Researcher: The target is a GAF domain-containing protein: MGIYDVDFERGLVVNIAWSGYSAPSQPAFPMTQGLTARAIAGVRTVNAGNVADDSGYMTTFDSTRAEIIVPVLAHGHGDLVIGTLDVESEHLNAFDADAQALLEECARVLEAFWAESRLR

The starting minibinder is: DRRKFRREIKRQLLRYVGPALEILREGENLSEEEFRREYRALIRAFGPPLPIDDPAAQELWESLRKVFAQFIVRRLAPRFPDQKDFIEEVLDEQ

Computed backbone of the complex, before any changes:
């Protein structure tokens, strides 16, 4: 599991924190890359129950089978995506509607701290 | 009841995120003793696991708690450089 900042000046998605077996293999990557780019561009959760079926697939880990990416928004700027919650699983269809709802509620609660803490 | 579980998670997050946001905004106005007291209270409030009867939901929540603790430290430490070693030391106690 990881959380990432969107660095608009460099055009990168940058890891802030992680949990799991090992650190992310790509701690920074272009904001135009993978499922993350889809979540940013669409301003919505991307829930890939089988990452092998998705043409935009990018893995942090070789064993990843499912991935969910939840955007964190800065409201008042046209719903700008300033960060992401990114959860990967070795199990197909690991993130059901309740898991997605939980992660989306977490993102909404964190948005004020996220936005204010990334300034300066 | 999955709705009750989500409401409880939201309440837990608000108990954690609210104080973290207050430290971010007002921490420069606190004495060293006041800052350390508020920060330890924040970390302690995040500690207790919720009683969840869904193993997958429990595992996800525990991962979120770990990641959010790291996130809080990495955002607060640069803002309060005089407290940086203390902030990191309290996290390491987990």
């Amino acid at each position: 599991m990881g959380i990432y900042d969107v660095d608009f000046e460099r055009g990168l998605v940058v890891n802030i924190a992680w949990s799991g077996y090992s650190a992310p293999s790509q701690p920074a990557f272009p904001m135009t890359q993978g499922l993350t780019a889809r979540a940013i561009a669409g301003v919505r959760t991307v829930n890939a129950g089988n990452v092998a079926d998705d043409s935009g697939y990018m893995t942090t880990f070789d064993s990843t089978r499912a991935e969910i990416i939840v955007p964190v928004l800065a409201h008042g700027h046209g719903d700008l995506v300033i960060g992401t919650l990114d959860v990967e699983s070795e199990h197909l269809n690991a993130f059901d509607a309740d898991a997605q709802a939980l992660l989306e509620e977490c993102a909404r609660v964190l948005e004020a701290f996220w936005a204010e803490s990334r300034l300066r | 009841d999955r709705r009750k579980f989500r409401r409880e998670i939201k309440r837990q997050l608000l108990r954690y995120v609210g104080p973290a946001l207050e430290i971010l905004r007002e921490g420069e106005n606190l004495s060293e003793e006041e800052f350390r007291r508020e920060y330890r209270a924040l970390i302690r409030a995040f500690g207790p696991p919720l009683p969840i009867d869904d193993p997958a939901a429990q595992e996800l929540w525990e991962s979120l708690r770990k990641v959010f603790a790291q996130f809080i430290v990495r955002r607060l430490a640069p803002r309060f450089p005089d407290q940086k070693d203390f902030i990191e030391e309290v996290l390491d106690e987990q």

Modeller: All structures and binding outcomes here are computed predictions, not measurements.

Researcher: What does p.Leu14Arg/p.Leu24Tyr do in the binder's first helix?

Modeller: Leu14 rests on target Val109, and Leu24 on target Phe113, Glu116 and Ser117. Computed binding goes up, making this mutant the parent, the design that further replacements build on. Both new residues keep those contacts, and Tyr24 also reaches target Arg120. Its larger ring may cover the patch better, though either replacement could be responsible.

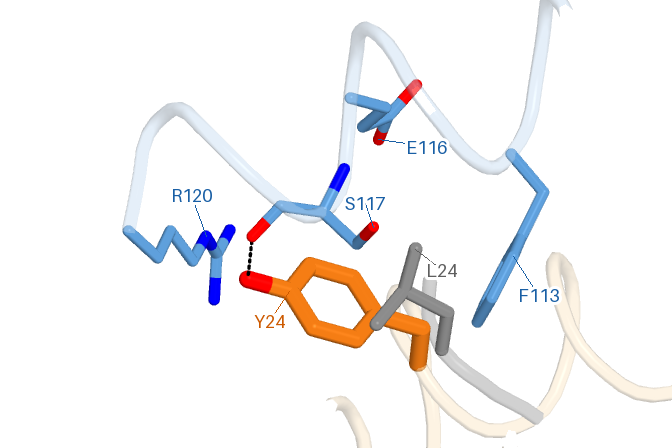
Binder p.Leu24Tyr beside target Phe113, Glu116, Ser117 and Arg120, with the old side chain gray, the new orange and the target blue. In every panel, a dashed line is a polar contact in that particular model; the text counts only contacts that most of the models share.

Researcher: And p.Ser63Gln, in helix 3, where serine touches target Met1?

Modeller: Predicted affinity is about the same, so the parent stays. Glutamine touches the same methionine, apparently gaining little from its length.

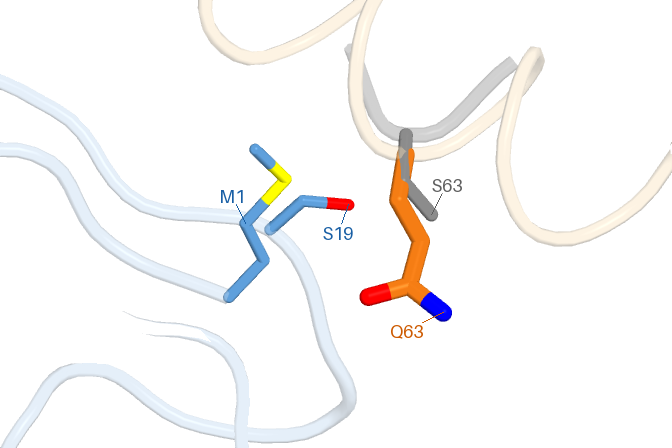
Binder p.Ser63Gln with target Met1 and Ser19.

Researcher: Binder Ile72, also in helix 3, only grazes target Phe113. What about p.Ile72Phe?

Modeller: It is predicted to diminish binding. The new ring lies against Phe113, but binder Arg75 loses its hydrogen bond to target Ser117, so the bulk may disturb neighbouring contacts.

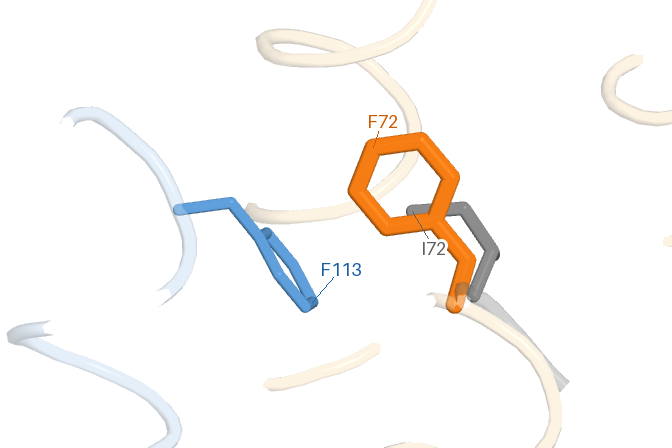
Binder p.Ile72Phe with target Phe113.

Researcher: How does p.Val67Ala/p.Gln70Arg fare on that helix?

Modeller: Val67 sits among target Met1, Ile3, Trp18 and Ser19, while Gln70 touches target Ala17 and hydrogen-bonds to the Trp18 backbone. Computed binding goes down. Arg70 preserves that bond, but Ala67 no longer reaches Ser19. Alanine may underfill the site, though the two effects aren't separated.

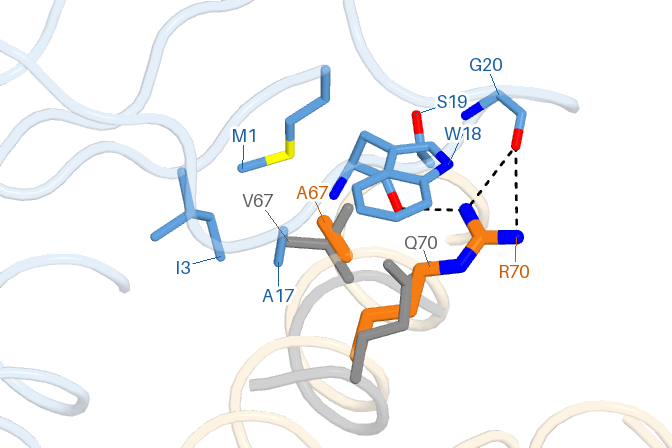
Binder p.Val67Ala/p.Gln70Arg with target Met1, Ile3, Ala17, Trp18 and Ser19.

Researcher: What about p.Arg3Glu/p.Lys66Ile?

Modeller: Arg3, in helix 1, has no lasting target contact, and Lys66, in helix 3, brushes target Ser19. Predicted affinity is lower. Glu3 still has no partner and Ile66 settles against Ser19, so the contacts don't explain the drop.

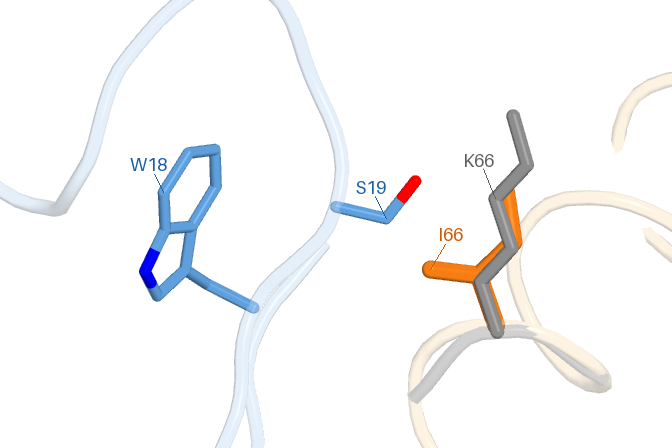
Binder p.Lys66Ile with target Trp18 and Ser19.

Researcher: And the mutant p.Tyr24Gln/p.Ser63His/p.Arg74Glu?

Modeller: Tyr24 covers target Phe113, Glu116, Ser117 and Arg120, Ser63 meets target Met1, and Arg74 hydrogen-bonds to the backbone of target Ile16. Computed binding goes down sharply. Gln24 bonds to the Glu116 backbone but loses Arg120, and His63 adds a hydrogen bond to target Ser19. Glu74 cannot donate arginine's hydrogen bond. Losing that bond and the tyrosine ring plausibly outweighs the gains.

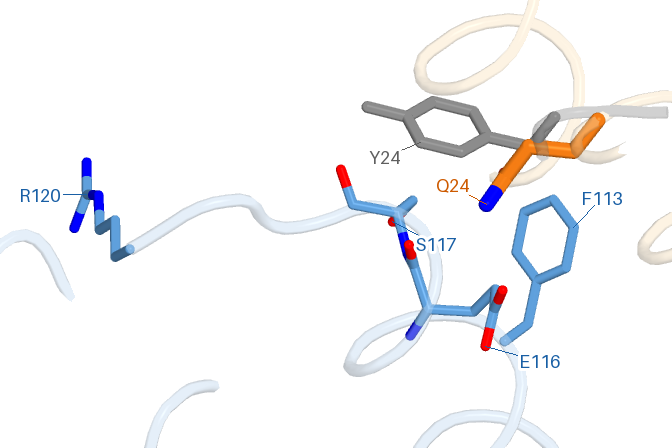
Binder p.Tyr24Gln with target Phe113, Glu116, Ser117 and Arg120.

Researcher: In helix 1, binder Lys10 leans on target Glu105. What does p.Lys10Val do?

Modeller: It is predicted to boost binding and joins the parent. Valine still touches Glu105, while binder Val17, Leu64 and Val67 gain contacts with target Phe113, Cys106 and Ala17, respectively. The lysine forms no salt bridge here, so a compact nonpolar residue may let the helices settle better at little cost.

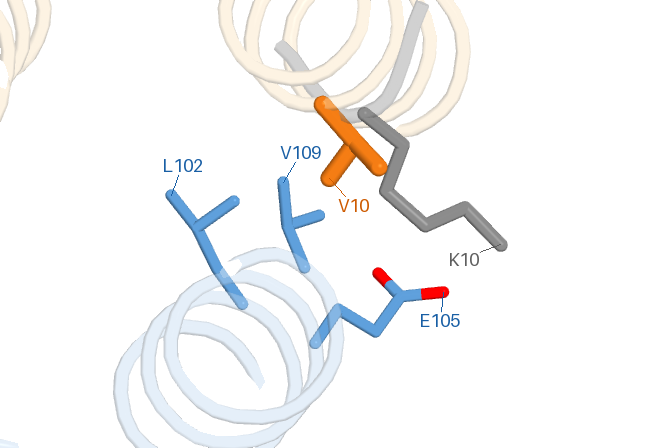
Binder p.Lys10Val with target Leu102, Glu105 and Val109.

Researcher: What about p.Glu93Arg, in helix 4, where glutamate has no stable target contact?

Modeller: Predicted affinity is lower. Arginine finds no partner either, and the contacts offer no explanation.

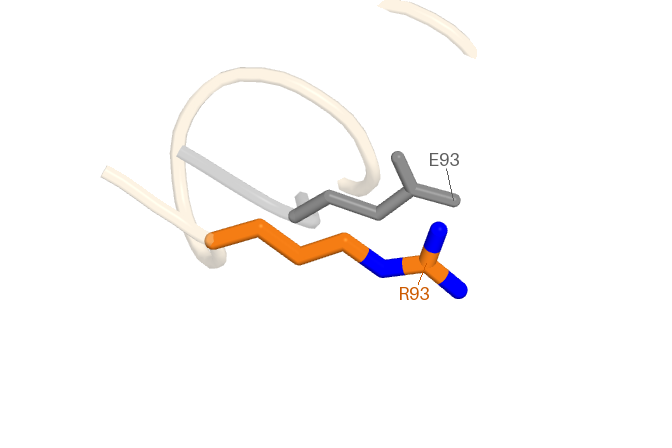
Binder p.Glu93Arg, the old binder overlaid on the new pose, with no target residue near enough to draw.

Researcher: How does p.Tyr24Gln/p.Ile72Val compare?

Modeller: Both original residues touch target Phe113, and Tyr24 also meets target Glu116 and Ser117. Predicted affinity is far lower. Val72 keeps its contact, but Gln24 leaves Phe113, although it bonds to the Glu116 backbone. Both mutants carrying Gln24 fall steeply, suggesting that the aromatic ring matters, though neither isolates it.

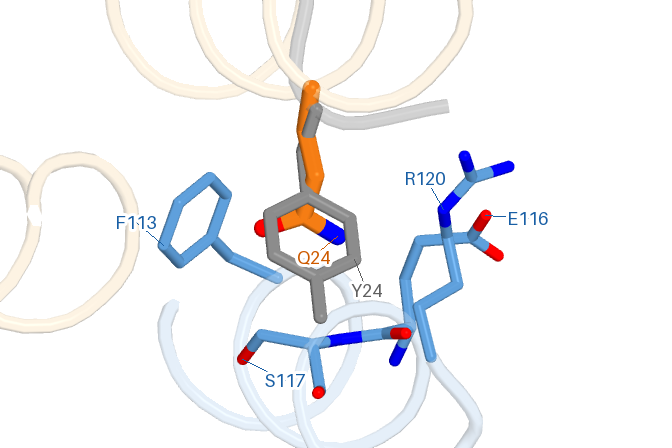
Binder p.Tyr24Gln with target Phe113, Glu116, Ser117 and Arg120.

Researcher: And p.Asp1Met/p.Arg15Glu/p.Ala56Arg, where none of the original residues consistently meets the target?

Modeller: Computed binding goes up, and all three enter the parent. Binder Met1 reaches target Leu102, Arg56 in helix 3 lies against target His91, and Glu15 stays off the interface. Binder Arg2 loses its salt bridge to target Asp98. The wider contact surface may more than compensate, but no single replacement can take the credit.

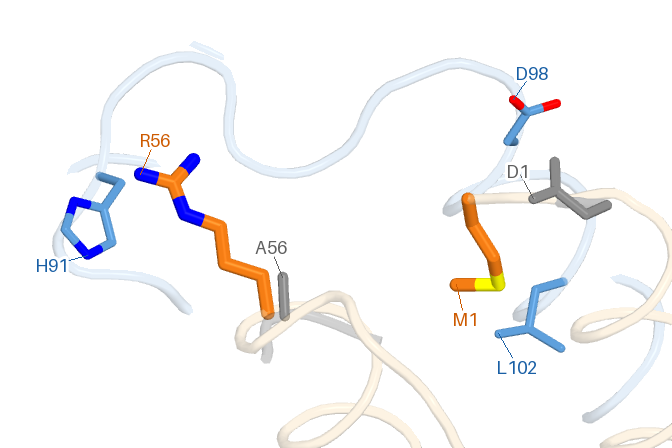
Binder p.Asp1Met/p.Ala56Arg with target His91, Asp98 and Leu102, the old binder overlaid on the new pose.

Researcher: In this parent, Ile72 has no regular target contact. What does p.Ile72Phe do here?

Modeller: Again it is predicted to diminish binding. The ring reaches target Phe113, but binder Val17 loses target Val109. In both parents, fitting a bulky ring here seems to cost contacts elsewhere.

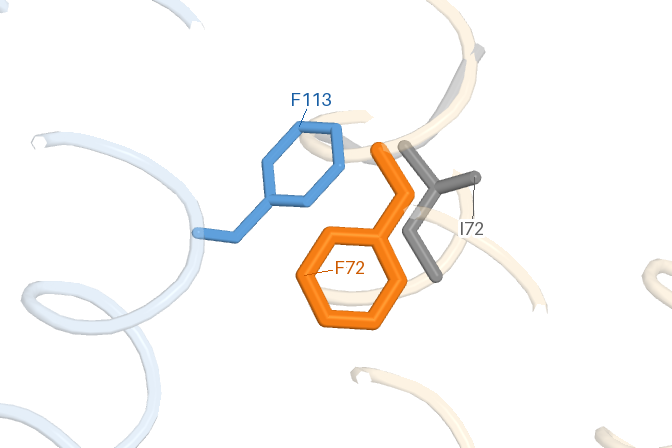
Binder p.Ile72Phe with target Phe113.

Researcher: What happens with p.Ser63Gln/p.Val67Ala?

Modeller: Both original residues touch target Met1, and Val67 also meets target Ala17 and Trp18. Computed binding goes down. Gln63 adds hydrogen bonds to target Met1 and Ser19, while Ala67 picks up target Ile3 but loses Ala17 and Trp18. Since Gln63 alone is neutral in an earlier parent, removing valine's methyl groups is the likelier cause.

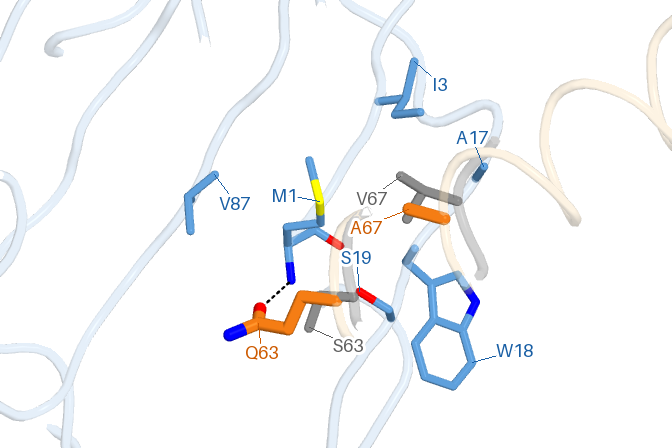
Binder p.Ser63Gln/p.Val67Ala with target Met1, Ile3, Ala17, Trp18 and Ser19.

Researcher: And p.Arg6Lys/p.Leu13Met/p.Arg14Lys, all in helix 1?

Modeller: Arg6 forms salt bridges with target Asp98 and Glu105 and touches Ala101 and Leu102. Leu13 meets target Cys106, and Arg14 target Val109. This mutant's predicted affinity is lower. Lys6 retains only Leu102, Met13 merely skims Cys106 and Val109, and Lys14 keeps its contact. Lysine may be unable to span two acids as arginine's forked tip does, and looser packing at position 13 could contribute.

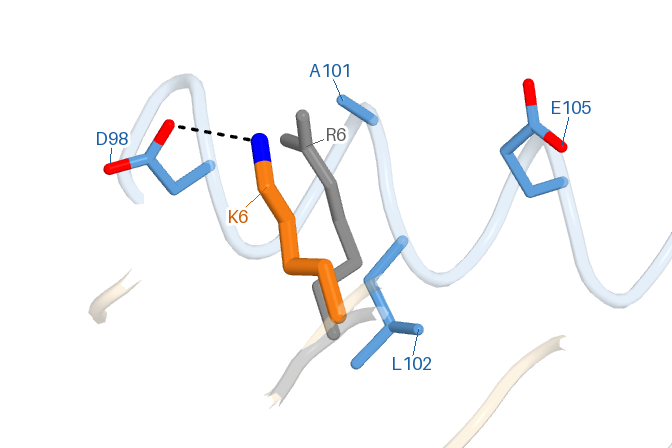
Binder p.Arg6Lys with target Asp98, Ala101, Leu102 and Glu105.

Researcher: How about p.Val17Leu/p.Arg56Gln/p.Leu64Tyr?

Modeller: Val17 contacts target Val109 and Phe113, Arg56 target His91, and Leu64 target Met1 and Cys106. The combination is predicted to diminish binding. Leu17 adds target Leu110, Gln56 loses His91, and Tyr64 trades Cys106 for target Leu102 and Leu103. The larger residues may crowd the interface, or the missing His91 contact may matter.

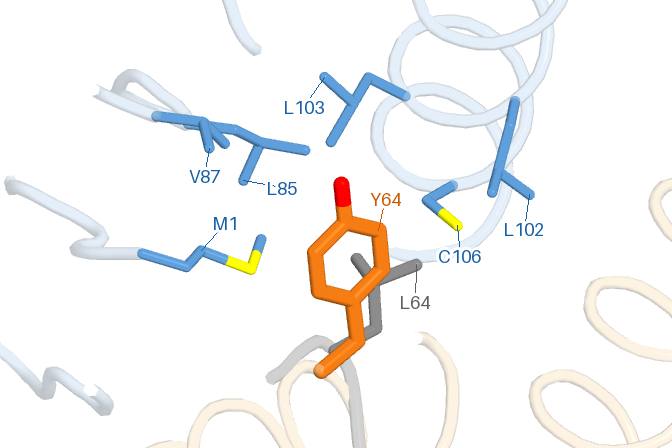
Binder p.Leu64Tyr with target Met1, Leu85, Val87, Leu102, Leu103 and Cys106.

Researcher: What does p.Val17Ala/p.Arg74Lys do?

Modeller: Val17 sits against target Val109 and Phe113, and Arg74 bonds to the backbone of target Ile16. Computed binding goes down. Lys74 preserves that bond, whereas Ala17 hardly reaches either partner, and binder Arg75 loses its bond to target Ser117. Reduced nonpolar packing is a plausible cause, though lysine may share the blame.

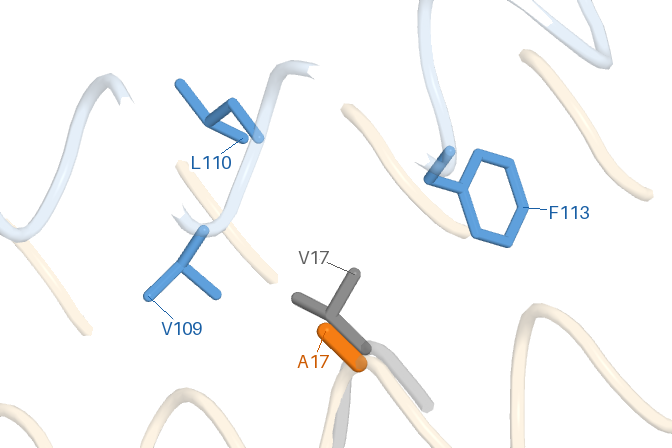
Binder p.Val17Ala with target Val109, Leu110 and Phe113.

Researcher: And p.Lys66Ile alone, with the lysine now resting on target Ser19?

Modeller: Predicted affinity is essentially unchanged, so the parent stays. Isoleucine makes the same contact. That points to p.Arg3Glu as the cause of the earlier pair's drop, although the parents differ.

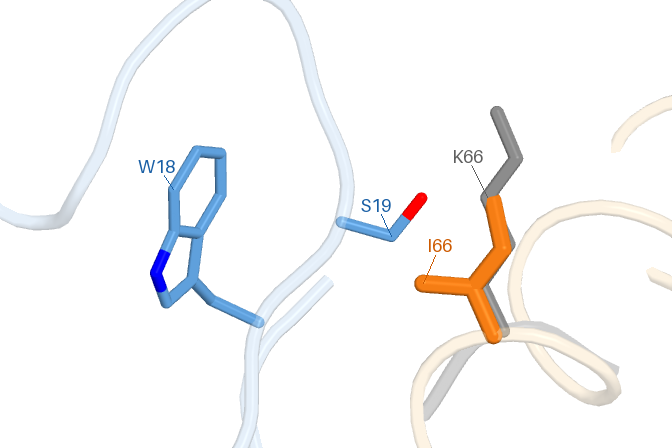
Binder p.Lys66Ile with target Trp18 and Ser19.

Researcher: Which design is best overall?

Modeller: The one carrying p.Asp1Met/p.Lys10Val/p.Leu14Arg/p.Arg15Glu/p.Leu24Tyr/p.Ala56Arg. Its predicted affinity is far higher than the starting design's, and its interface is modelled with confidence.

Its sequence is: MRRKFRREIVRQLREYVGPALEIYREGENLSEEEFRREYRALIRAFGPPLPIDDPRAQELWESLRKVFAQFIVRRLAPRFPDQKDFIEEVLDEQ

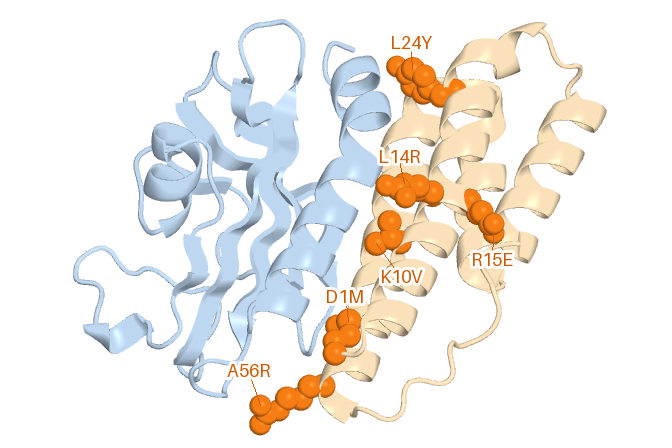
The final complex, target pale blue and binder pale orange, with side chains that differ from the start as orange spheres.

Researcher: What does this target want from a binder?

Modeller: The predictions favor closely fitted nonpolar side chains along the target helix from Leu102 to Phe113 and on the adjacent strands. Binder Val10, Leu13, Val17, Leu64, Val67, Phe68 and Phe71 supply these, with aromatic Tyr24 at one end. Of the retained replacements, only Val10 is assessed alone, and the case for both phenylalanines rests on contacts only.

Around that core, they favor binder Arg6 bridging target Asp98 and Glu105. The modelled interface also pairs binder Arg25 with target Glu116 and binder Arg75 with target Asp5, while binder positions 70 and 74 hydrogen-bond to the target's strand backbone. Binder Met1 and Arg56 may usefully extend the edges.

The predictions disfavor phenylalanine at binder position 72 and arginine at 93. Combined replacements also argue against alanine at 17 or 67, lysine at 6 and, most strongly, glutamine at 24.